Student: The target is a putative bacterial 3-methyladenine DNA glycosylase: MTSEHVRLGREFYARDTLTVARELLGQRLVRVMEDGQRLAGIIVETEAYIGEEDQACHASHGRTPRNAVMYGPAGFAYIYFIYGMYYCLNVVTEQEGFPAAVLIRAIEPTEGIPRMQAHRQGRPLHELTNGPGKLCQALAIDRSLNGCDLCTSPWLFIELARQGELRVAASRRIGVRGDALARERPWRFFLPDNPFVSHQGRAPE

The starting binder is a nanobody: QLQLVESGGGLVQAGGSMRLSCAASRNIDDDIVGWHRQAPGKQRELVAKIFDLTTKYADSVKGRFTISRDNTKNTVYLQMNSLKVEDTAVYYCAALDIETEEEYWGQGTQVTVSS

Predicted structure:
């Protein structure tokens, strides 16, 4: 009963998406494997996608069976497969009926590193989780977890881990389509000195 | 901005092997790179693609074709074994820049498999 880990509740996610995207930095993403092993890391990079008017958001063309999770309650995972190559993990935000989510783009691994390395075919530590597809592969996150409730799931959740003030940087989102506004919004947030951020050493352009 | 140059095509007998190369004008580690083919009178179809640790193949070539890359040479290869007459096509190298979603295509190289 004495767990030092506190799971983020619904009230955390049911807020303004930009606020959630910034405040998820420093929190611990946890994946529990079927054998009970924890795989975990600190979130170091996020992106916000907000509403049907955001041309980069999956909801920009309205509700579909694929994106229906985005219109549901906050705190649910929205997981999709893109380019036929990798999964992306998003967390639903704001009120039910409004489609918004935060993409988790990178984590700093903290627990279960040898198993993450096995999932990543022996890649070095700094390449395990420094991108949205990489972290999903390292944590064994796939379509089977789509629509799970991060507030109650035994398999995938986020724990309170942020201690003190963090310096947060912002930039344009990466790999987005849409109009100039969608491409220019500074809705990517990251810990600028962390080596696991997906674009370390590259200027955002 | 990205140039792709295919080489290695030509004439081969059924049952034979051939390796295609696709040389890129810049680093392609963060691109999805692949091979497509277009047989006479047919639509262009994906043959194989590679990104990070992941490869994908068309069902018609699984077990016979292998995509690989050498990042030190910015080159992607297609090793084609157990070739069949139906593999006859123009083979195109293509890359998708996942940051811009722009596609780049090579000029193509003819592969002809004779019986």
């Amino acid at each position: 009963m004495t767990s030092e880990h506190v799971r983020l509740g619904r009230e955390f996610y049911a807020r303004d998406t930009l606020t959630v995207a910034r405040e998820l930095l420093g929190q611990r993403l946890v994946r529990v494997m079927e054998d009970g092993q924890r795989l975990a890391g600190i979130i170091v990079e996020t992106e916000a996608y907000i509403g049907e008017e955001d041309q980069a958001c999956h909801a920009s063309h309205g509700r579909t069976p694929r994106n229906a999770v985005m219109y549901g309650p906050a705190g649910f995972a929205y997981i999709y497969f893109i380019y036929g190559m990798y999964y992306c993990l998003n967390v639903v935000t704001e009120q039910e009926g409004f489609p918004a989510a935060v993409l988790i783009r990178a984590i700093e691994p903290t627990e279960g590193i040898p198993r993450m390395q096995a999932h990543r075919q022996g890649r070095p530590l700094h390449e395990l989780t420094n991108g949205p597809g990489k972290l999903c592969q390292a944590l064994a996150i796939d379509r089977s977890l789509n629509g799970c409730d991060l507030c109650t799931s035994p398999w995938l959740f986020i724990e309170l881990a942020r201690q003190g003030e963090l310096r947060v940087a912002a930039s344009r989102r990466i790999g987005v389509r849409g109009d100039a506004l969608a491409r220019e919004r500074p809705w990517r947030f990251f810990l600028p000195d962390n080596p696991f951020v997906s674009h370390q050493g590259r200027a955002p352009e | 901005q990205l140039q792709l140059v295919e080489s290695g095509g030509g004439l081969v007998q059924a049952g034979g092997s051939m390796r295609l190369s696709c040389a890129a004008s810049r680093n392609i580690d963060d691109d999805i790179v692949g091979w497509h083919r277009q047989a006479p009178g047919k639509q262009r179809e994906l043959v194989a693609k590679i990104f990070d640790l992941t490869t994908k193949y068309a069902d018609s070539v699984k077990g016979r074709f292998t995509i690989s890359r050498d990042n030190t040479k910015n080159t992607v290869y297609l090793q084609m074994n157990s070739l069949k007459v139906e593999d006859t096509a123009v083979y195109y190298c293509a890359a998708l820049d996942i940051e811009t979603e722009e596609e780049y295509w090579g000029q193509g190289t003819q592969v002809t498999v004779s019986s």

What is the site like?

Tutor: It combines the target's Tyr83, Met85 and Tyr86 with several arginines, including Arg120 and Arg123 by the binder's CDR2, and Arg177 and Arg202 by CDR3. Numbering runs sequentially along each chain, not by an antibody scheme. All structures and binding changes here are predictions, not measurements.

Student: Is E99D something I'd regret ordering?

Tutor: Not really; predicted binding is about the same. In CDR3, Glu99 touches the target's Ile174 and forms a salt bridge with Arg202. Aspartate keeps both and adds hydrogen bonds with Gly175 and His199, without evident benefit. The starting design remains our template, the best so far, on which each variant is built.

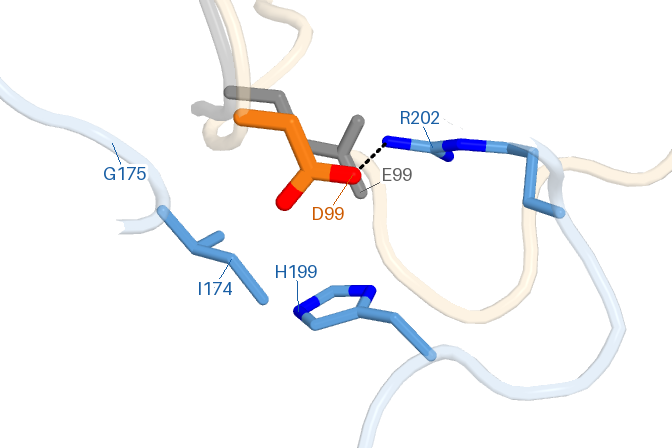
E99D, with the old side chain gray, the new one orange, and target residues Ile174, Gly175, His199 and Arg202 blue. Throughout, dashed lines are the polar contacts of just the one model drawn; only those that persist from model to model count as bonds in the text.

Student: Would you expect E99H to help the binder engage?

Tutor: Yes, it should help, and this variant becomes the template. Histidine touches the target's Ile174 and hydrogen-bonds with His199 and, backbone to backbone, Gly175. Aspartate does that too, so the gain may come from the ring, which lies against Arg202 in place of the salt bridge.

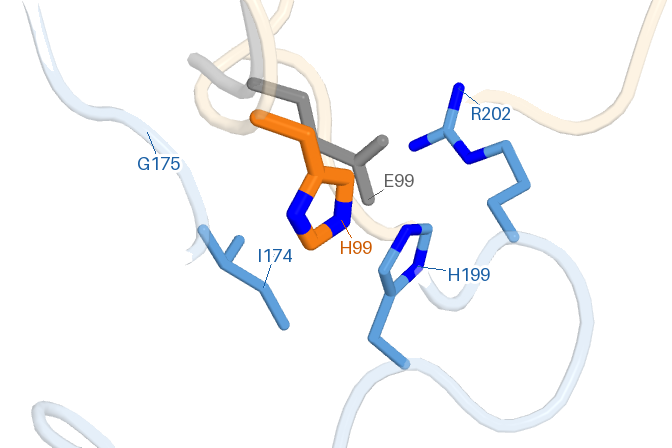
E99H beside the target's Ile174, Gly175, His199 and Arg202.

Student: L53S: good idea or bad idea?

Tutor: Bad idea; predicted binding drops sharply. Leu53 in CDR2 rests against the target's Arg120, Gln121 and Arg123. With serine, the binder cannot be placed reliably. Serine is probably too small and polar to cover the hydrocarbon stems of those side chains.

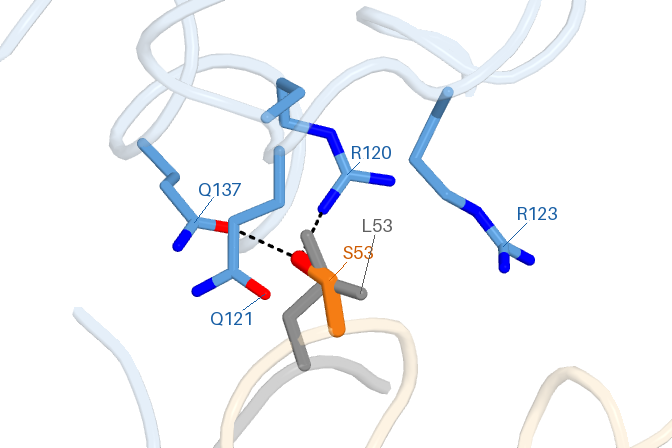
L53S beside the target's Arg120, Gln121, Arg123 and Gln137.

Student: What verdict would you give D97P?

Tutor: Very unfavourable; computed binding falls a long way. The template's Asp97, in CDR3, pairs with the target's Arg202. Proline removes the charge and constrains the backbone. Either could matter, but there is no dependable model of the complex to distinguish them.

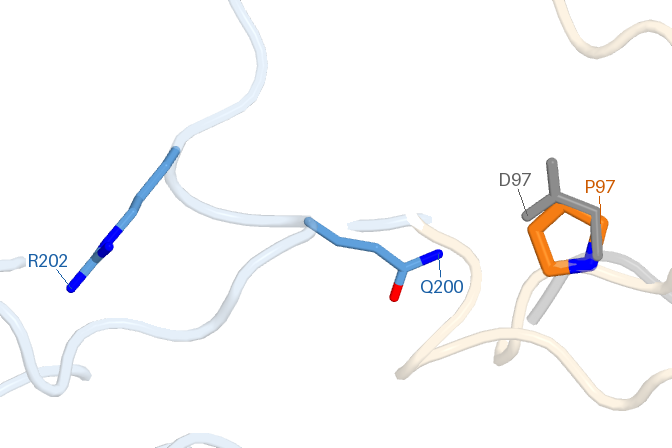
D97P with the target's Gln200 and Arg202.

Student: How would D31W change engagement?

Tutor: It is predicted to weaken it greatly. Asp31 in CDR1 also forms a salt bridge with the target's Arg202, and with tryptophan the binder's placement becomes uncertain. Lost charge, added bulk or both may be responsible.

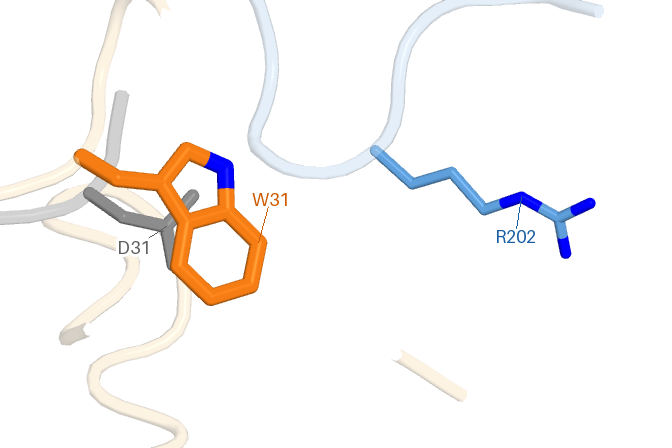
D31W with the target's Arg202.

Student: Can you tell me whether D52T damages the interface?

Tutor: Yes, binding is expected to suffer badly. Asp52 in CDR2 forms a salt bridge with the target's Arg120, which neutral threonine cannot do. No convincing bound arrangement emerges, suggesting that this charge pair helps anchor the loop.

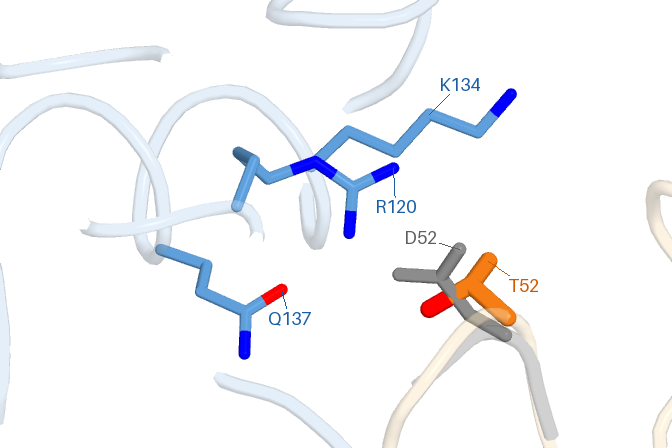
D52T near the target's Arg120, Lys134 and Gln137.

Student: Would I regret ordering L53Y?

Tutor: Probably; predicted binding gets much worse. Leucine's fit against the target's Arg120, Gln121 and Arg123 gives way to an unreliable complex. Since serine also does poorly, the position seems sensitive to size and shape, and a large, flat ring may not fit.

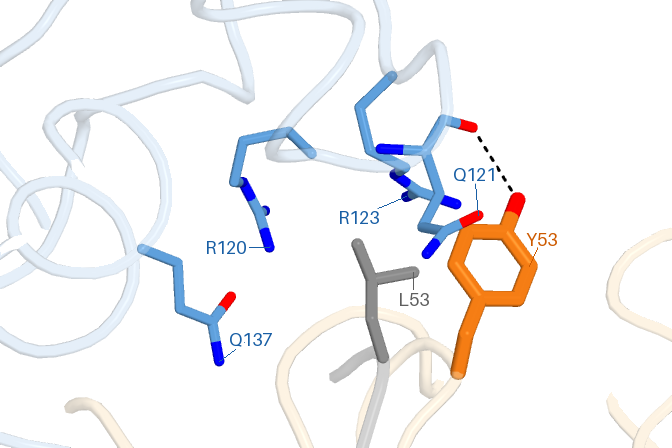
L53Y beside the target's Arg120, Gln121, Arg123 and Gln137.

Student: Would you expect F51W to help?

Tutor: Yes, it should, and it is carried into the template. Phe51 in CDR2 contacts the target's Met85 and Tyr86. Tryptophan keeps both and reaches Gly133 and Lys134, so its larger ring plausibly fills the space better.

Other contacts shift too. The binder's Asp30 and Asp52 gain salt bridges with the target's Lys134 and Arg123, respectively, and the binder's Thr54 gains a hydrogen bond to Gln137, while its Leu53 loses contact with Arg120.

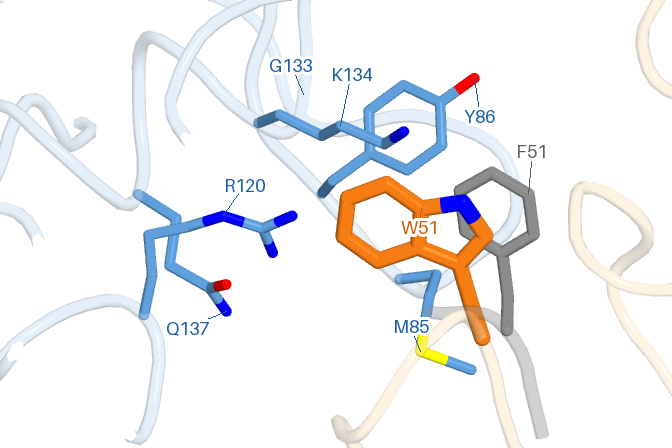
F51W among the target's Met85, Tyr86, Gly133 and Lys134.

Student: And L53I, good idea or bad?

Tutor: Good idea; predicted affinity rises, making this the template. Leu53 touches the target's Gln121 and Arg123, with a backbone hydrogen bond to Gln121. Isoleucine gives up that bond but touches both residues, plus Arg120 and Gln137. Branching closer to the backbone apparently suits this surface at the same overall size.

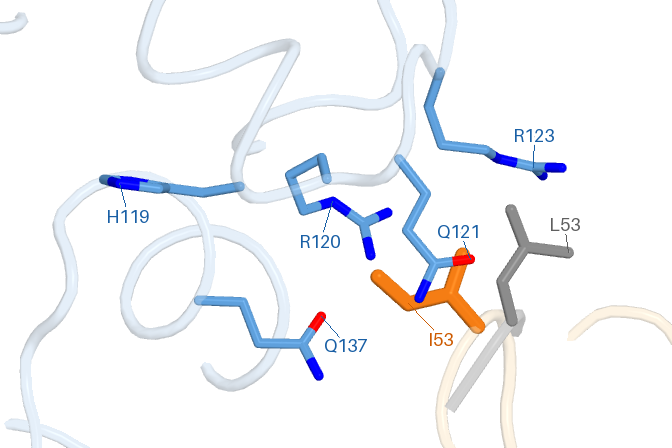
L53I among the target's His119, Arg120, Gln121, Arg123 and Gln137.

Student: What is your verdict on I53E?

Tutor: Unfavourable; modelled binding goes down steeply. Glutamate still touches the target's Gln121 and forms a salt bridge with Arg123, but loses isoleucine's contacts with Arg120 and Gln137. Even among arginines, a snug nonpolar side chain seems worth more here than an opposite charge.

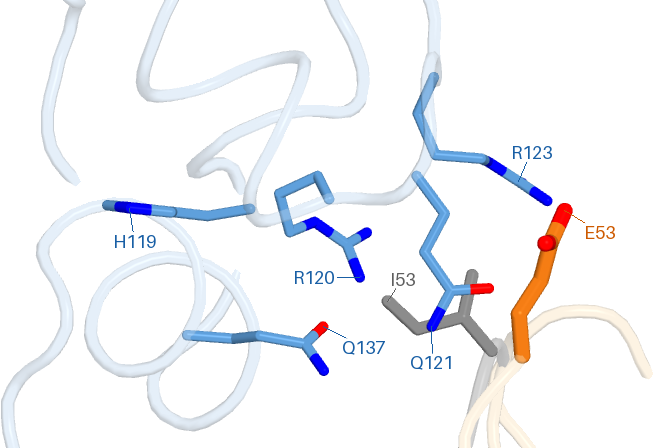
I53E among the target's His119, Arg120, Gln121, Arg123 and Gln137.

Student: How would D31T affect engagement?

Tutor: It weakens predicted engagement. In this template Asp31 only grazes the target's Arg202, and threonine makes no lasting contact, so the contacts hardly explain the loss. Given the tryptophan result, negative charge or aspartate's effect on loop shape may matter.

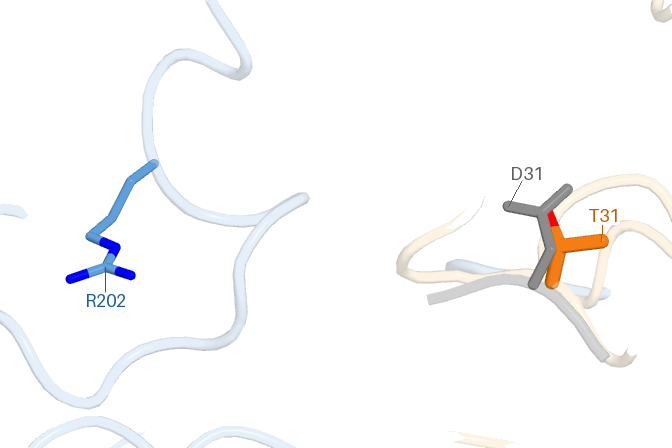
D31T with the target's Arg202.

Student: Does E101R damage the interface?

Tutor: No, binding is expected to hold about level, so the template stays. Glu101 in CDR3 hydrogen-bonds to the target's Tyr83, lies against Tyr83, Gly175 and Arg177, and forms a salt bridge with Arg177. Arginine keeps all but the salt bridge, bringing like charges together. A new hydrogen bond to the Gly175 backbone may compensate.

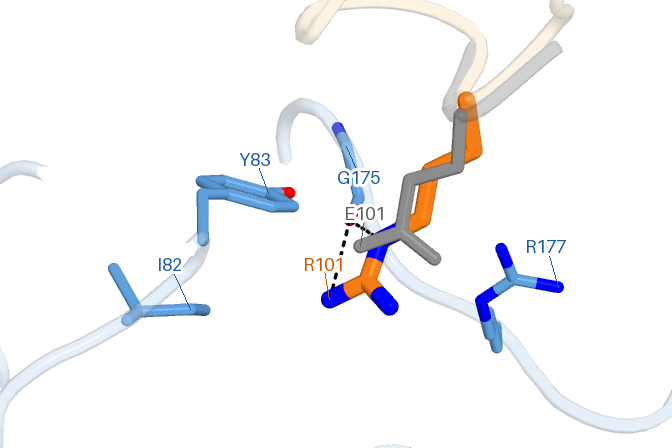
E101R near the target's Tyr83, Gly175 and Arg177.

Student: Is K56R a substitution I'd regret?

Tutor: Not really; computed binding is essentially unchanged, and the template keeps Lys56. This CDR2 residue leans on the target's Met85. Arginine does too, adding a hydrogen bond to the Gly84 backbone, while the binder's Glu101 gains a backbone hydrogen bond to Arg177. These additions bring no clear advantage.

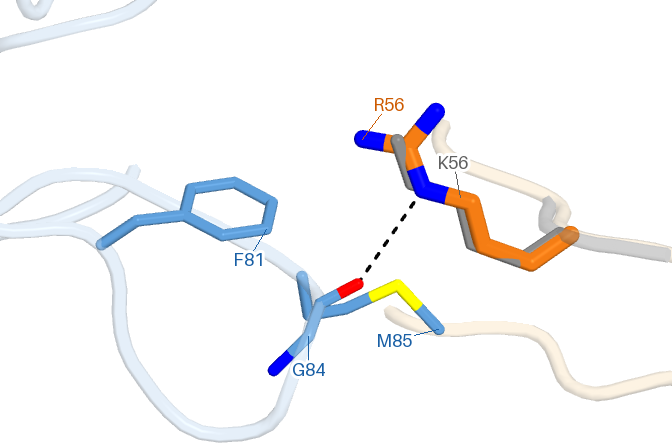
K56R near the target's Phe81, Gly84 and Met85.

Student: Should K56H help the binder engage?

Tutor: No, modelled engagement seems unaffected, so lysine stays. Histidine loses the contact with the target's Met85, while the binder's Asp97 gains a salt bridge with Arg202 and its Glu101 a backbone hydrogen bond to Arg177. Together with the arginine variant, this suggests position 56 contributes little.

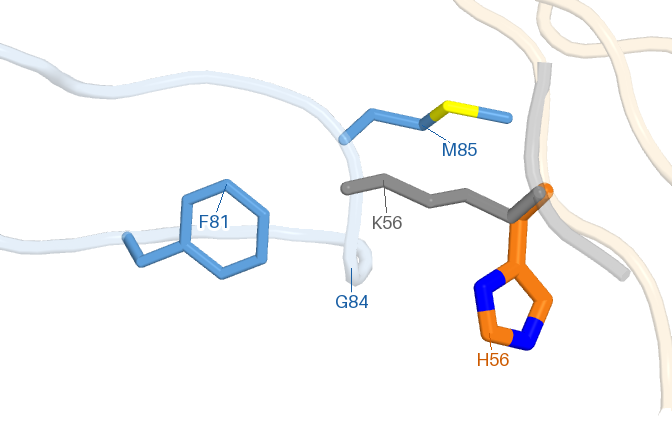
K56H near the target's Phe81, Gly84 and Met85.

Student: K49I: good or bad for binding?

Tutor: Bad; predicted binding drops. Lys49 in CDR2 touches the target's Met85 and hydrogen-bonds to the Tyr83 backbone. Isoleucine keeps only the Met85 contact, so the missing bond is a likely cause. The binder's Lys56 also trades its Met85 contact for a hydrogen bond to the Gly84 backbone.

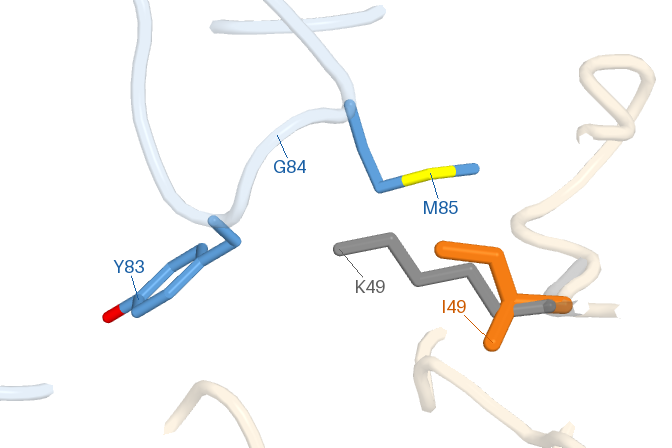
K49I beside the target's Tyr83, Gly84 and Met85.

Student: What verdict does I32F get?

Tutor: Strongly unfavourable; computed binding is far worse. Ile32 in CDR1 sits against the target's Tyr83 and Met85. Phenylalanine touches both and Tyr86 as well, while the binder's Lys56 loses Met85. That hardly accounts for so large a drop, though the ring may crowd the interface.

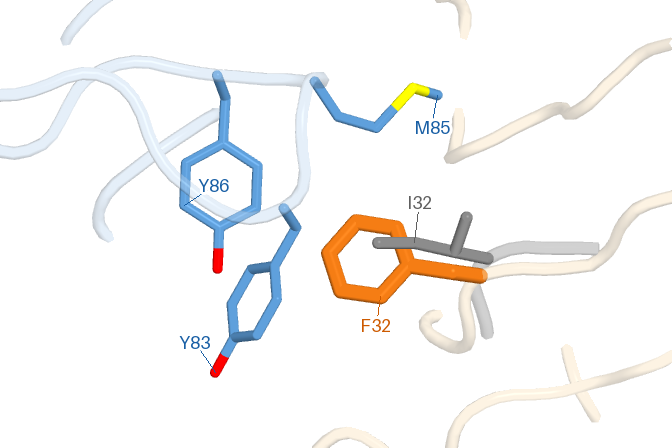
I32F beside the target's Tyr83, Met85 and Tyr86.

Student: Which design comes out best overall?

Tutor: The one with F51W+L53I+E99H, which has a confidently modelled interface and is predicted to bind far better than the start: QLQLVESGGGLVQAGGSMRLSCAASRNIDDDIVGWHRQAPGKQRELVAKIWDITTKYADSVKGRFTISRDNTKNTVYLQMNSLKVEDTAVYYCAALDIHTEEEYWGQGTQVTVSS

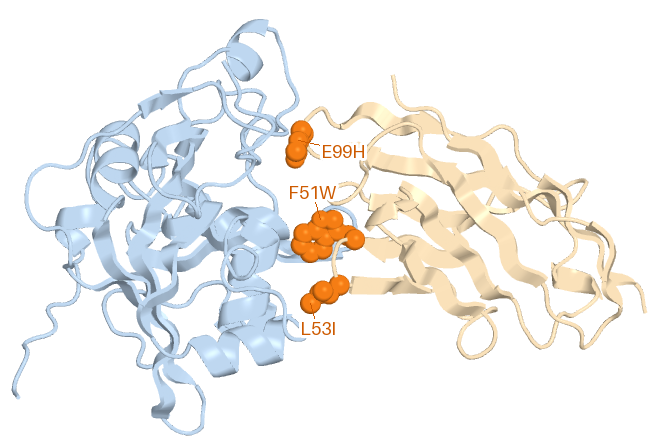
The whole final complex, with the target pale blue, the binder pale orange and the F51W+L53I+E99H side chains as orange spheres.

Student: So what does this target want from a binder?

Tutor: The predictions favor well-fitted nonpolar cover for the target's Tyr83, Met85 and Tyr86, supplied by the binder's large Trp51 and smaller Ile32, alongside Leu96 and Ile98, which are untested. They also favor Lys49 for reaching the target's backbone, acidic Asp52 beside compact, branched Ile53 at the target's Arg120 and Arg123, and a histidine ring at binder position 99 against Ile174, His199 and Arg202.

Binder positions 56 and 101 tolerate the substitutions tried. The predictions argue against giving up the aspartates at 31, 52 and 97, putting phenylalanine at 32 or isoleucine at 49, and making 53 small and polar, aromatic or acidic. Extra contacts alone do not ensure better predicted binding; shape and chemistry have to suit the position.